# Nanobody contacts around a tyrosine of ribosome-binding factor A

A tyrosine set in a helix among lysines and glutamates is the most distinctive residue of this site on ribosome-binding factor A from a Marinimicrobia bacterium.

Target sequence: MTISINSIKPYKRSTRLSNQIQKILCSIFIKDMLIDNAIISITKVNLSSDIKLANVHISIFTSNNTDPSEILDRIIKEKKEIKYKMGLLLNAKYVPELKFHLDTSMKSYDEINNLLKK

Starting nanobody (VHH) sequence: QVQLVESGGGLVQAGGSLRLSCAVSGRTFSDLAPGWFRQAPGKEREFVATISALGRFPLYADSVKGRFTISRDTAKNMVFLQMNSLKIEDTALYYCAVGRFGSGYNARYVDGYDYWGQGTQVTVSS

Predicted structure:
Amino acid sequence: MTISINSIKPYKRSTRLSNQIQKILCSIFIKDMLIDNAIISITKVNLSSDIKLANVHISIFTSNNTDPSEILDRIIKEKKEIKYKMGLLLNAKYVPELKFHLDTSMKSYDEINNLLKK
Amino acid sequence: QVQLVESGGGLVQAGGSLRLSCAVSGRTFSDLAPGWFRQAPGKEREFVATISALGRFPLYADSVKGRFTISRDTAKNMVFLQMNSLKIEDTALYYCAVGRFGSGYNARYVDGYDYWGQGTQVTVSS
């Protein structure tokens, strides 16, 4: 059996792109989304293997009675505009599709609360 | 299919203004992301401006930023380019283009646009 010399290496371009997407989306949420009484954090971005889909995990903490899922629905409603803006800011000709997921980790909420105390 | 007709070009003195219009027909405009491109004699077609389908996110080429404004009227299926403080180097054939919103191409690249107009000439004199 001949062993292939093809290297198994980390997919650095995929990781770099997911980091870019995370930074850009954070900026869009802060600057271009008018969402009061909520802290929106992107906890991770997972790109599909073909780099055509970005799964964006979002932690939402509200300071009122607003259900975080309602905030997520507002973000999803704006998905096409958000993808358009992200695409303009990416250094790439092709722009992955976005899918948003609510991250309900209790540790994420505790971490956000600690940040608010500062 | 989709047809685009540009208008509003012409001759203008440096420092002057023009407003380009693009009528989009053949399909609901709300699904389309418009852009303006231009081509000067002997040069490649270059990006000028684009705007998102709902109009929230314009982008401009550095050479026109602060002088040009892109806008759209979805009810009338129109896209506009207001050009102020025109310079001689703005002389070009200006093209309106549209692509499907969410097509997967970056809107700064011609590859993101499926439909093109025939162009309207803008000539800036000293």

All structures and outcomes here come from computation, with no affinity measured. Numbering runs sequentially along each chain and follows no antibody scheme. Each design changes the binder and is compared with the template, the best design up to that point.

## The CDR2 and CDR3 loops

Asparagine in place of Arg56, in CDR2, is predicted to diminish binding. Neither this design nor the starting nanobody can be placed reliably on the target, so contacts cannot explain the difference. Arg56 stays.

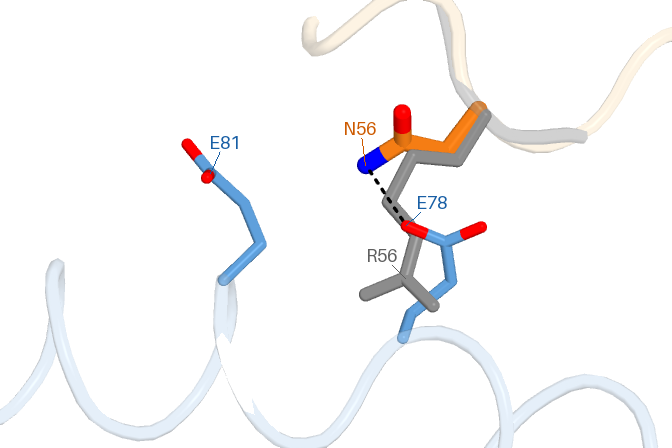
Asparagine (orange) in place of Arg56 (gray) is shown with target Glu78 and Glu81 (blue), the old binder being laid onto the new pose. Dashes in these pictures mark polar contacts in a single prediction; a bond that most other predictions lack is treated as absent in the text.

Aspartate in place of Phe101, in CDR3, is predicted to boost binding. The nanobody now adopts a well-defined pose in which Asp101 rests against target Lys80 and forms a salt bridge with it. A carboxylate probably suits this positive neighbour better than a phenyl ring does. The design becomes the template.

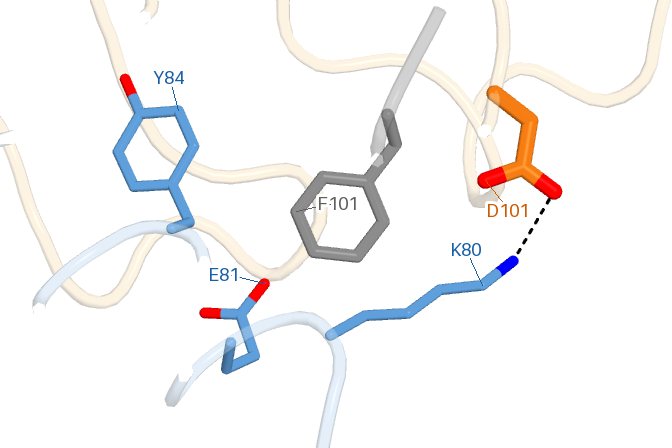
Aspartate in place of Phe101 appears with target Lys80, Glu81 and Tyr84.

With glutamine in place of Tyr109, also in CDR3, predicted binding diminishes. The tyrosine lies against target Lys93, and without it the pose becomes uncertain. Its ring likely offers the lysine's hydrocarbon chain a broad surface that glutamine cannot match, and Tyr109 is retained.

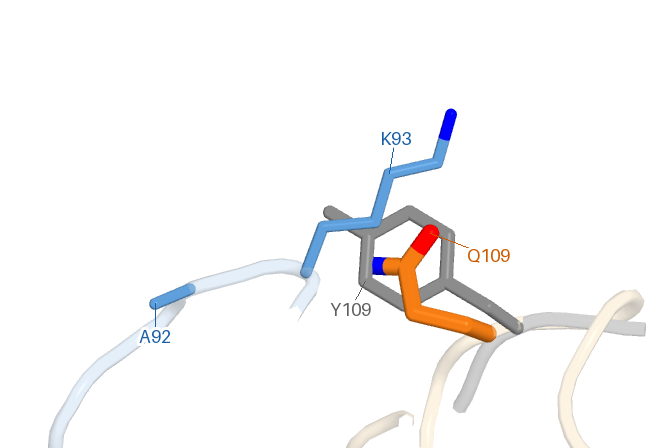
Glutamine in place of Tyr109 is drawn with target Ala92 and Lys93.

Asparagine in place of Ser103 and aspartate in place of Gly104 are together predicted to boost binding. Position 103 makes no stable target contact before or after. Position 104 keeps its main-chain hydrogen bond to the backbone of target Val95 and adds a salt bridge to target Lys83, while binder Asp31 gains one to target Lys80. Charge pairing is a plausible cause, although neither CDR3 change is tested alone. Both are carried forward.

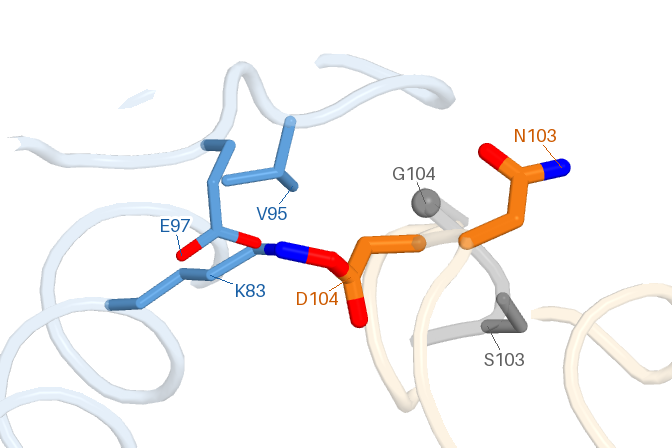
Asparagine in place of Ser103 and aspartate in place of Gly104 are shown with target Lys83, Val95 and Glu97.

## Target Tyr84 and the loop beyond its helix

Serine in place of Ala33, in CDR1, is predicted to boost binding and enters the template. Both residues sit against target Tyr84, and binder Thr50 now hydrogen-bonds to that tyrosine through its backbone instead of its side chain. The serine adds no hydrogen bond to the target, so the benefit may reflect a subtle adjustment of fit around the ring.

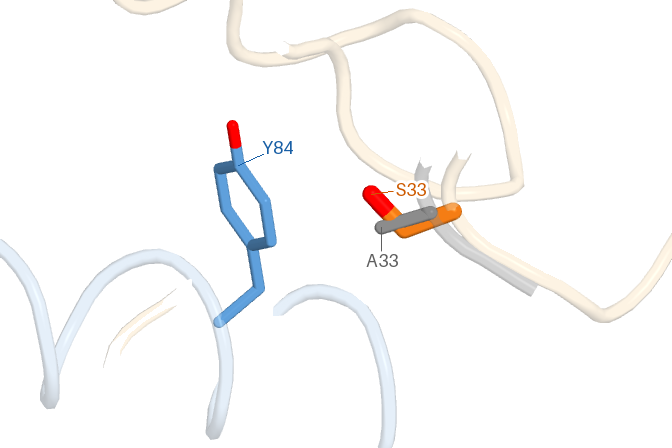
Serine in place of Ala33 appears beside target Tyr84.

Glycine in place of Asn106, in CDR3, leaves predicted binding about the same. The backbone hydrogen bond with target Lys93 survives, but packing against that lysine is lost, as are hydrogen bonds to the main chain of target Gly87 and Ala92. The contacts do not explain why these losses cost so little. The template keeps Asn106.

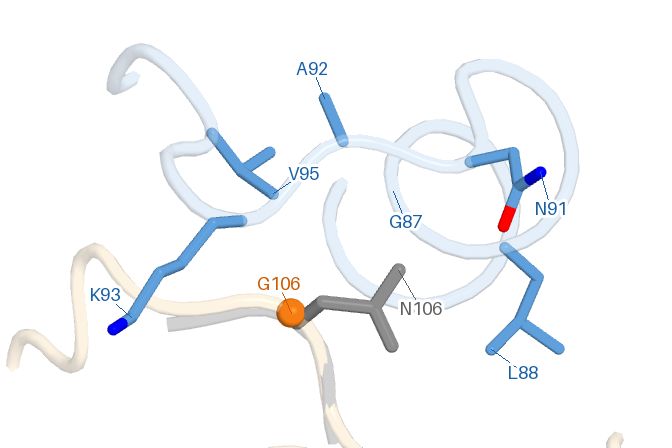
Glycine in place of Asn106 is shown with target residues including Gly87, Ala92 and Lys93.

## CDR2 against the helical face

Aspartate in place of Thr50, combined with serine in place of Arg56, is predicted to diminish binding sharply. In the template, Thr50 lies against target Tyr84 and hydrogen-bonds to it, while Arg56 forms a salt bridge with target Glu78 and a hydrogen bond to the backbone of target Asp32. The new design has no reliable pose and is set aside. A more negative CDR2 may be a poor match for these acidic residues, but the two effects are not separated here.

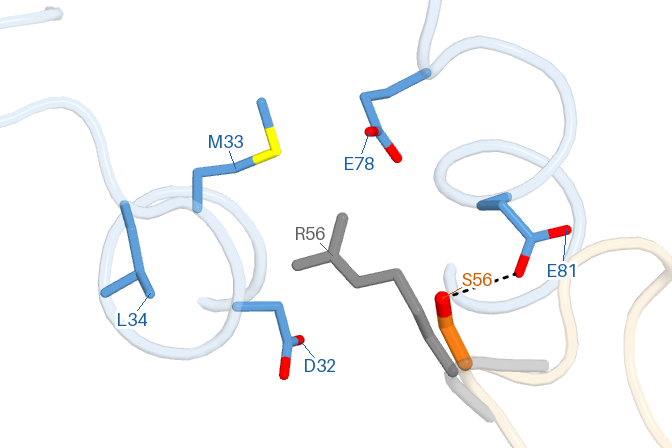
Serine in place of Arg56 is drawn with target residues including Asp32, Glu78 and Glu81.

Isoleucine in place of Phe57 is predicted to diminish binding. The phenyl ring spans target Asp32, Glu81, Tyr84 and Lys85, whereas isoleucine reaches only the last two. Neighbouring binder Arg56 also loses its hydrogen bond to target Asp32. The smaller, branched side chain seems unable to cover this surface, so Phe57 remains.

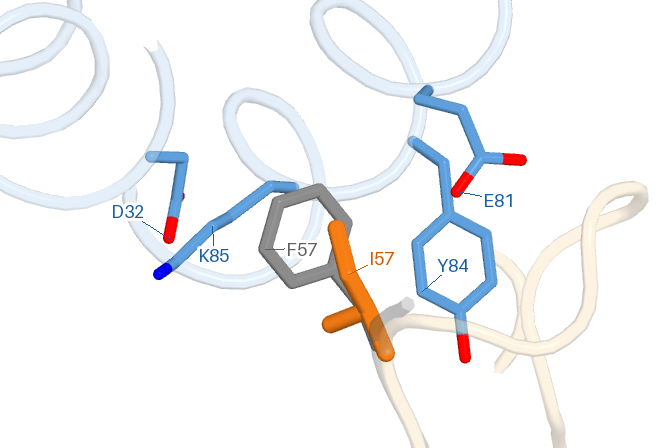
Isoleucine in place of Phe57 appears with target Asp32, Glu81, Tyr84 and Lys85.

Leucine in place of Arg56 and glutamate in place of Asp111 together greatly diminish predicted binding. Leucine touches target Glu81 but gives up the arginine's bonds to target Asp32 and Glu78. In CDR3, Glu111 preserves the salt bridge to target Lys93 and adds packing against it. Loss of the arginine is the likelier cause, in line with the other replacements at position 56, though the glutamate may contribute. Neither change is kept.

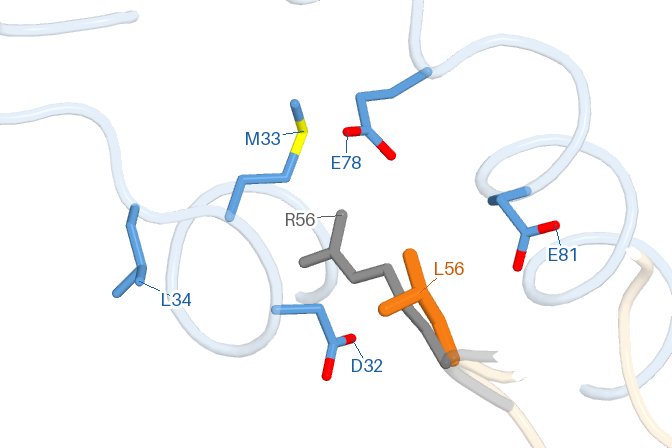
Leucine in place of Arg56 is shown with target residues including Asp32, Glu78 and Glu81.

On its own, aspartate in place of Thr50 is predicted to diminish binding steeply. Asp50 still touches and hydrogen-bonds to target Tyr84, but the backbone bonds from binder positions 50 and 57 to that tyrosine disappear, as does the one from binder Asp31 to target Lys80. Holding a charge beside the ring, partly away from water, may be costly. The change is discarded, and it could account for much of the earlier loss when it was paired with Ser56.

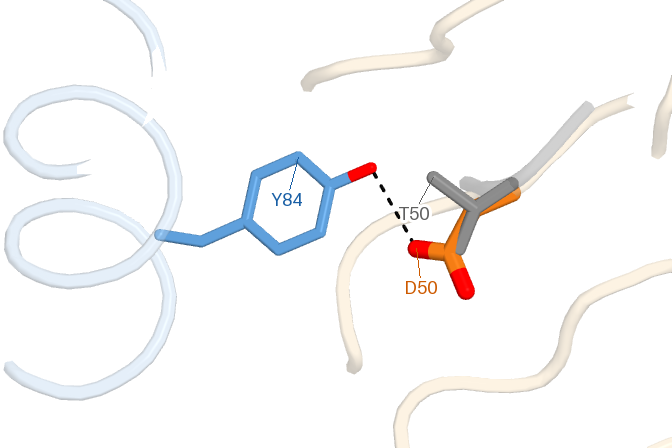
Aspartate in place of Thr50 is drawn beside target Tyr84.

## Charged side chains and backbone contacts across the CDRs

Asparagine in place of Asp31, with aspartate in place of Asn103, is predicted to diminish binding. In CDR1, neutral Asn31 keeps the backbone hydrogen bond to target Lys80 but cannot form the salt bridge. In CDR3, Asn103 of the current template bonds through its backbone to target Lys83, which Asp103 only grazes. Either loss could matter, and the template is unchanged.

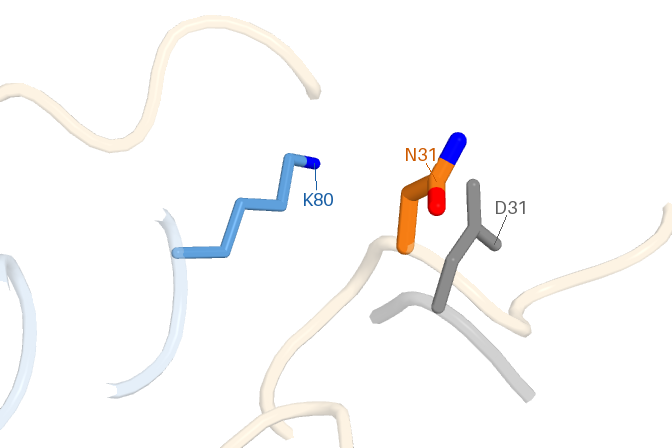
Asparagine in place of Asp31 appears with target Lys80.

A design with isoleucine in place of Leu54 and tyrosine in place of Asp104 has greatly diminished predicted binding. Ile54 keeps the leucine's contacts with target Glu81. Tyr104 retains the backbone bond with target Val95 and adds packing against target Lys52, Tyr94 and Val95. However, binder Thr50 and Phe57 lose backbone bonds to target Tyr84, and binder Asp31 loses its backbone bond to target Lys80. The altered shapes may shift the loops enough to outweigh the added packing, and both changes are dropped.

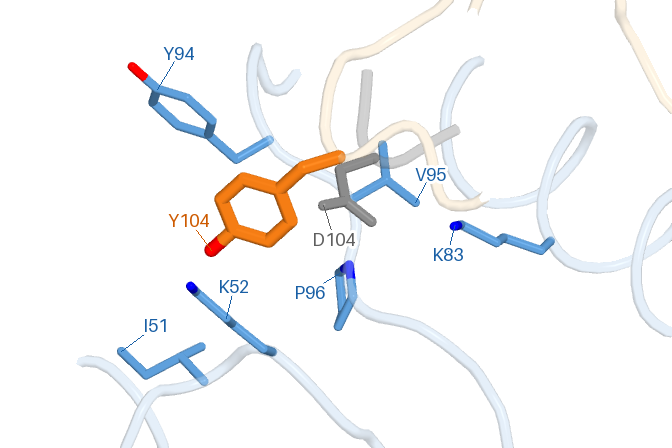
Tyrosine in place of Asp104 is shown with target residues including Lys52, Tyr94 and Val95.

Serine in place of Ala53, paired with glycine in place of Asp104, is predicted to diminish binding sharply. Ser53, in CDR2, adds a hydrogen bond to target Glu81, and Gly104 keeps the backbone bond with target Val95. Binder Thr50 loses its packing and backbone bond with target Tyr84, bonding through its side chain instead. Glycine also removes a negative charge near target Lys83 and may loosen CDR3. Neither change is adopted.

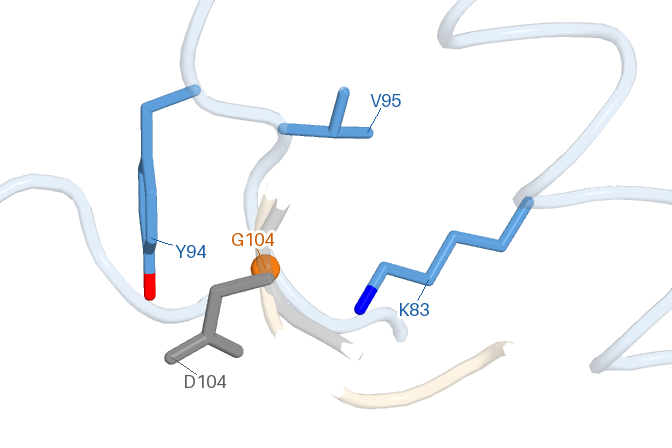
Glycine in place of Asp104 is drawn with target Lys83, Tyr94 and Val95.

Serine in place of Ala53 alone is predicted to diminish binding, so alanine stays. The extra hydrogen bond to target Glu81 forms again, but binder Asp31 loses both its salt bridge and its backbone bond to target Lys80. The loss is milder than in the paired design, which suggests that Asp104 contributes even though its salt bridge is absent from the current template.

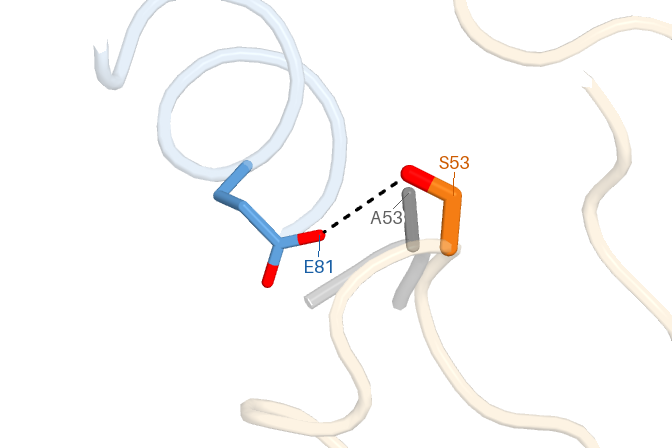
Serine in place of Ala53 appears beside target Glu81.

Threonine in place of Pro58, in CDR2, and glutamate in place of Arg100, in CDR3, are together predicted to boost binding. Pro58 only brushes target Tyr84, Thr58 only brushes target Leu88, and position 100 has no lasting target contact in either form. Elsewhere, binder Ser52 gains a backbone bond to target Tyr84, and binder Asp101 settles against target Lys80 as binder Asp31 loses its bonds to that lysine. The effect is probably indirect, through backbone freedom or overall charge, and cannot be assigned to either change. Both are kept.

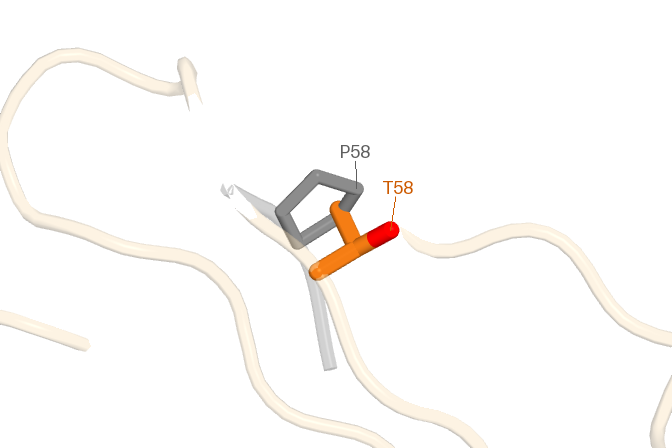
Threonine in place of Pro58 is shown with no target residue close enough to draw.

## The assembled interface

This last design is the best overall and is predicted to bind far better than the start. It carries Ser33, Thr58, Glu100, Asp101, Asn103 and Asp104.

Final sequence: QVQLVESGGGLVQAGGSLRLSCAVSGRTFSDLSPGWFRQAPGKEREFVATISALGRFTLYADSVKGRFTISRDTAKNMVFLQMNSLKIEDTALYYCAVGEDGNDYNARYVDGYDYWGQGTQVTVSS

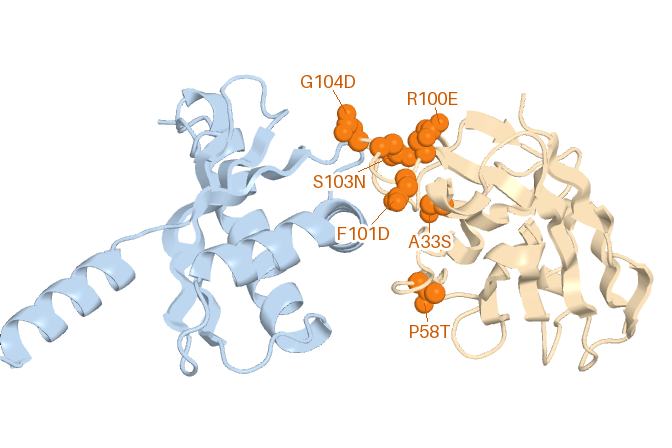
The final complex shows the target in pale blue and the binder in pale orange, with side chains that differ from the start as orange spheres.

The predictions favor a binder that fits CDR2 closely around target Glu81 and Tyr84, largely through backbone hydrogen bonds from positions 51 to 54. That fit is best served by a neutral threonine at 50, a small alanine at 53, an arginine at 56 reaching target Glu78 and Asp32, and an aromatic ring at 57. Serine is preferred to alanine at binder position 33.

In CDR3, they favor side chains that complement the target's lysines: aspartate at 101 by Lys80, aspartate at 104 by Lys83, and tyrosine at 109 with an acid at 111 by Lys93. Binder positions 104 and 106 also pair with the target backbone at Val95 and Lys93, although the side chain at 106 appears dispensable. Thr58 and Glu100 are favored as a pair despite making little direct contact.

The predictions disfavor aspartate at 50, removal of Arg56, and loss of the rings at 57 or 109. They also weigh against changes that gain a local contact while disturbing the existing bonds along the target helix.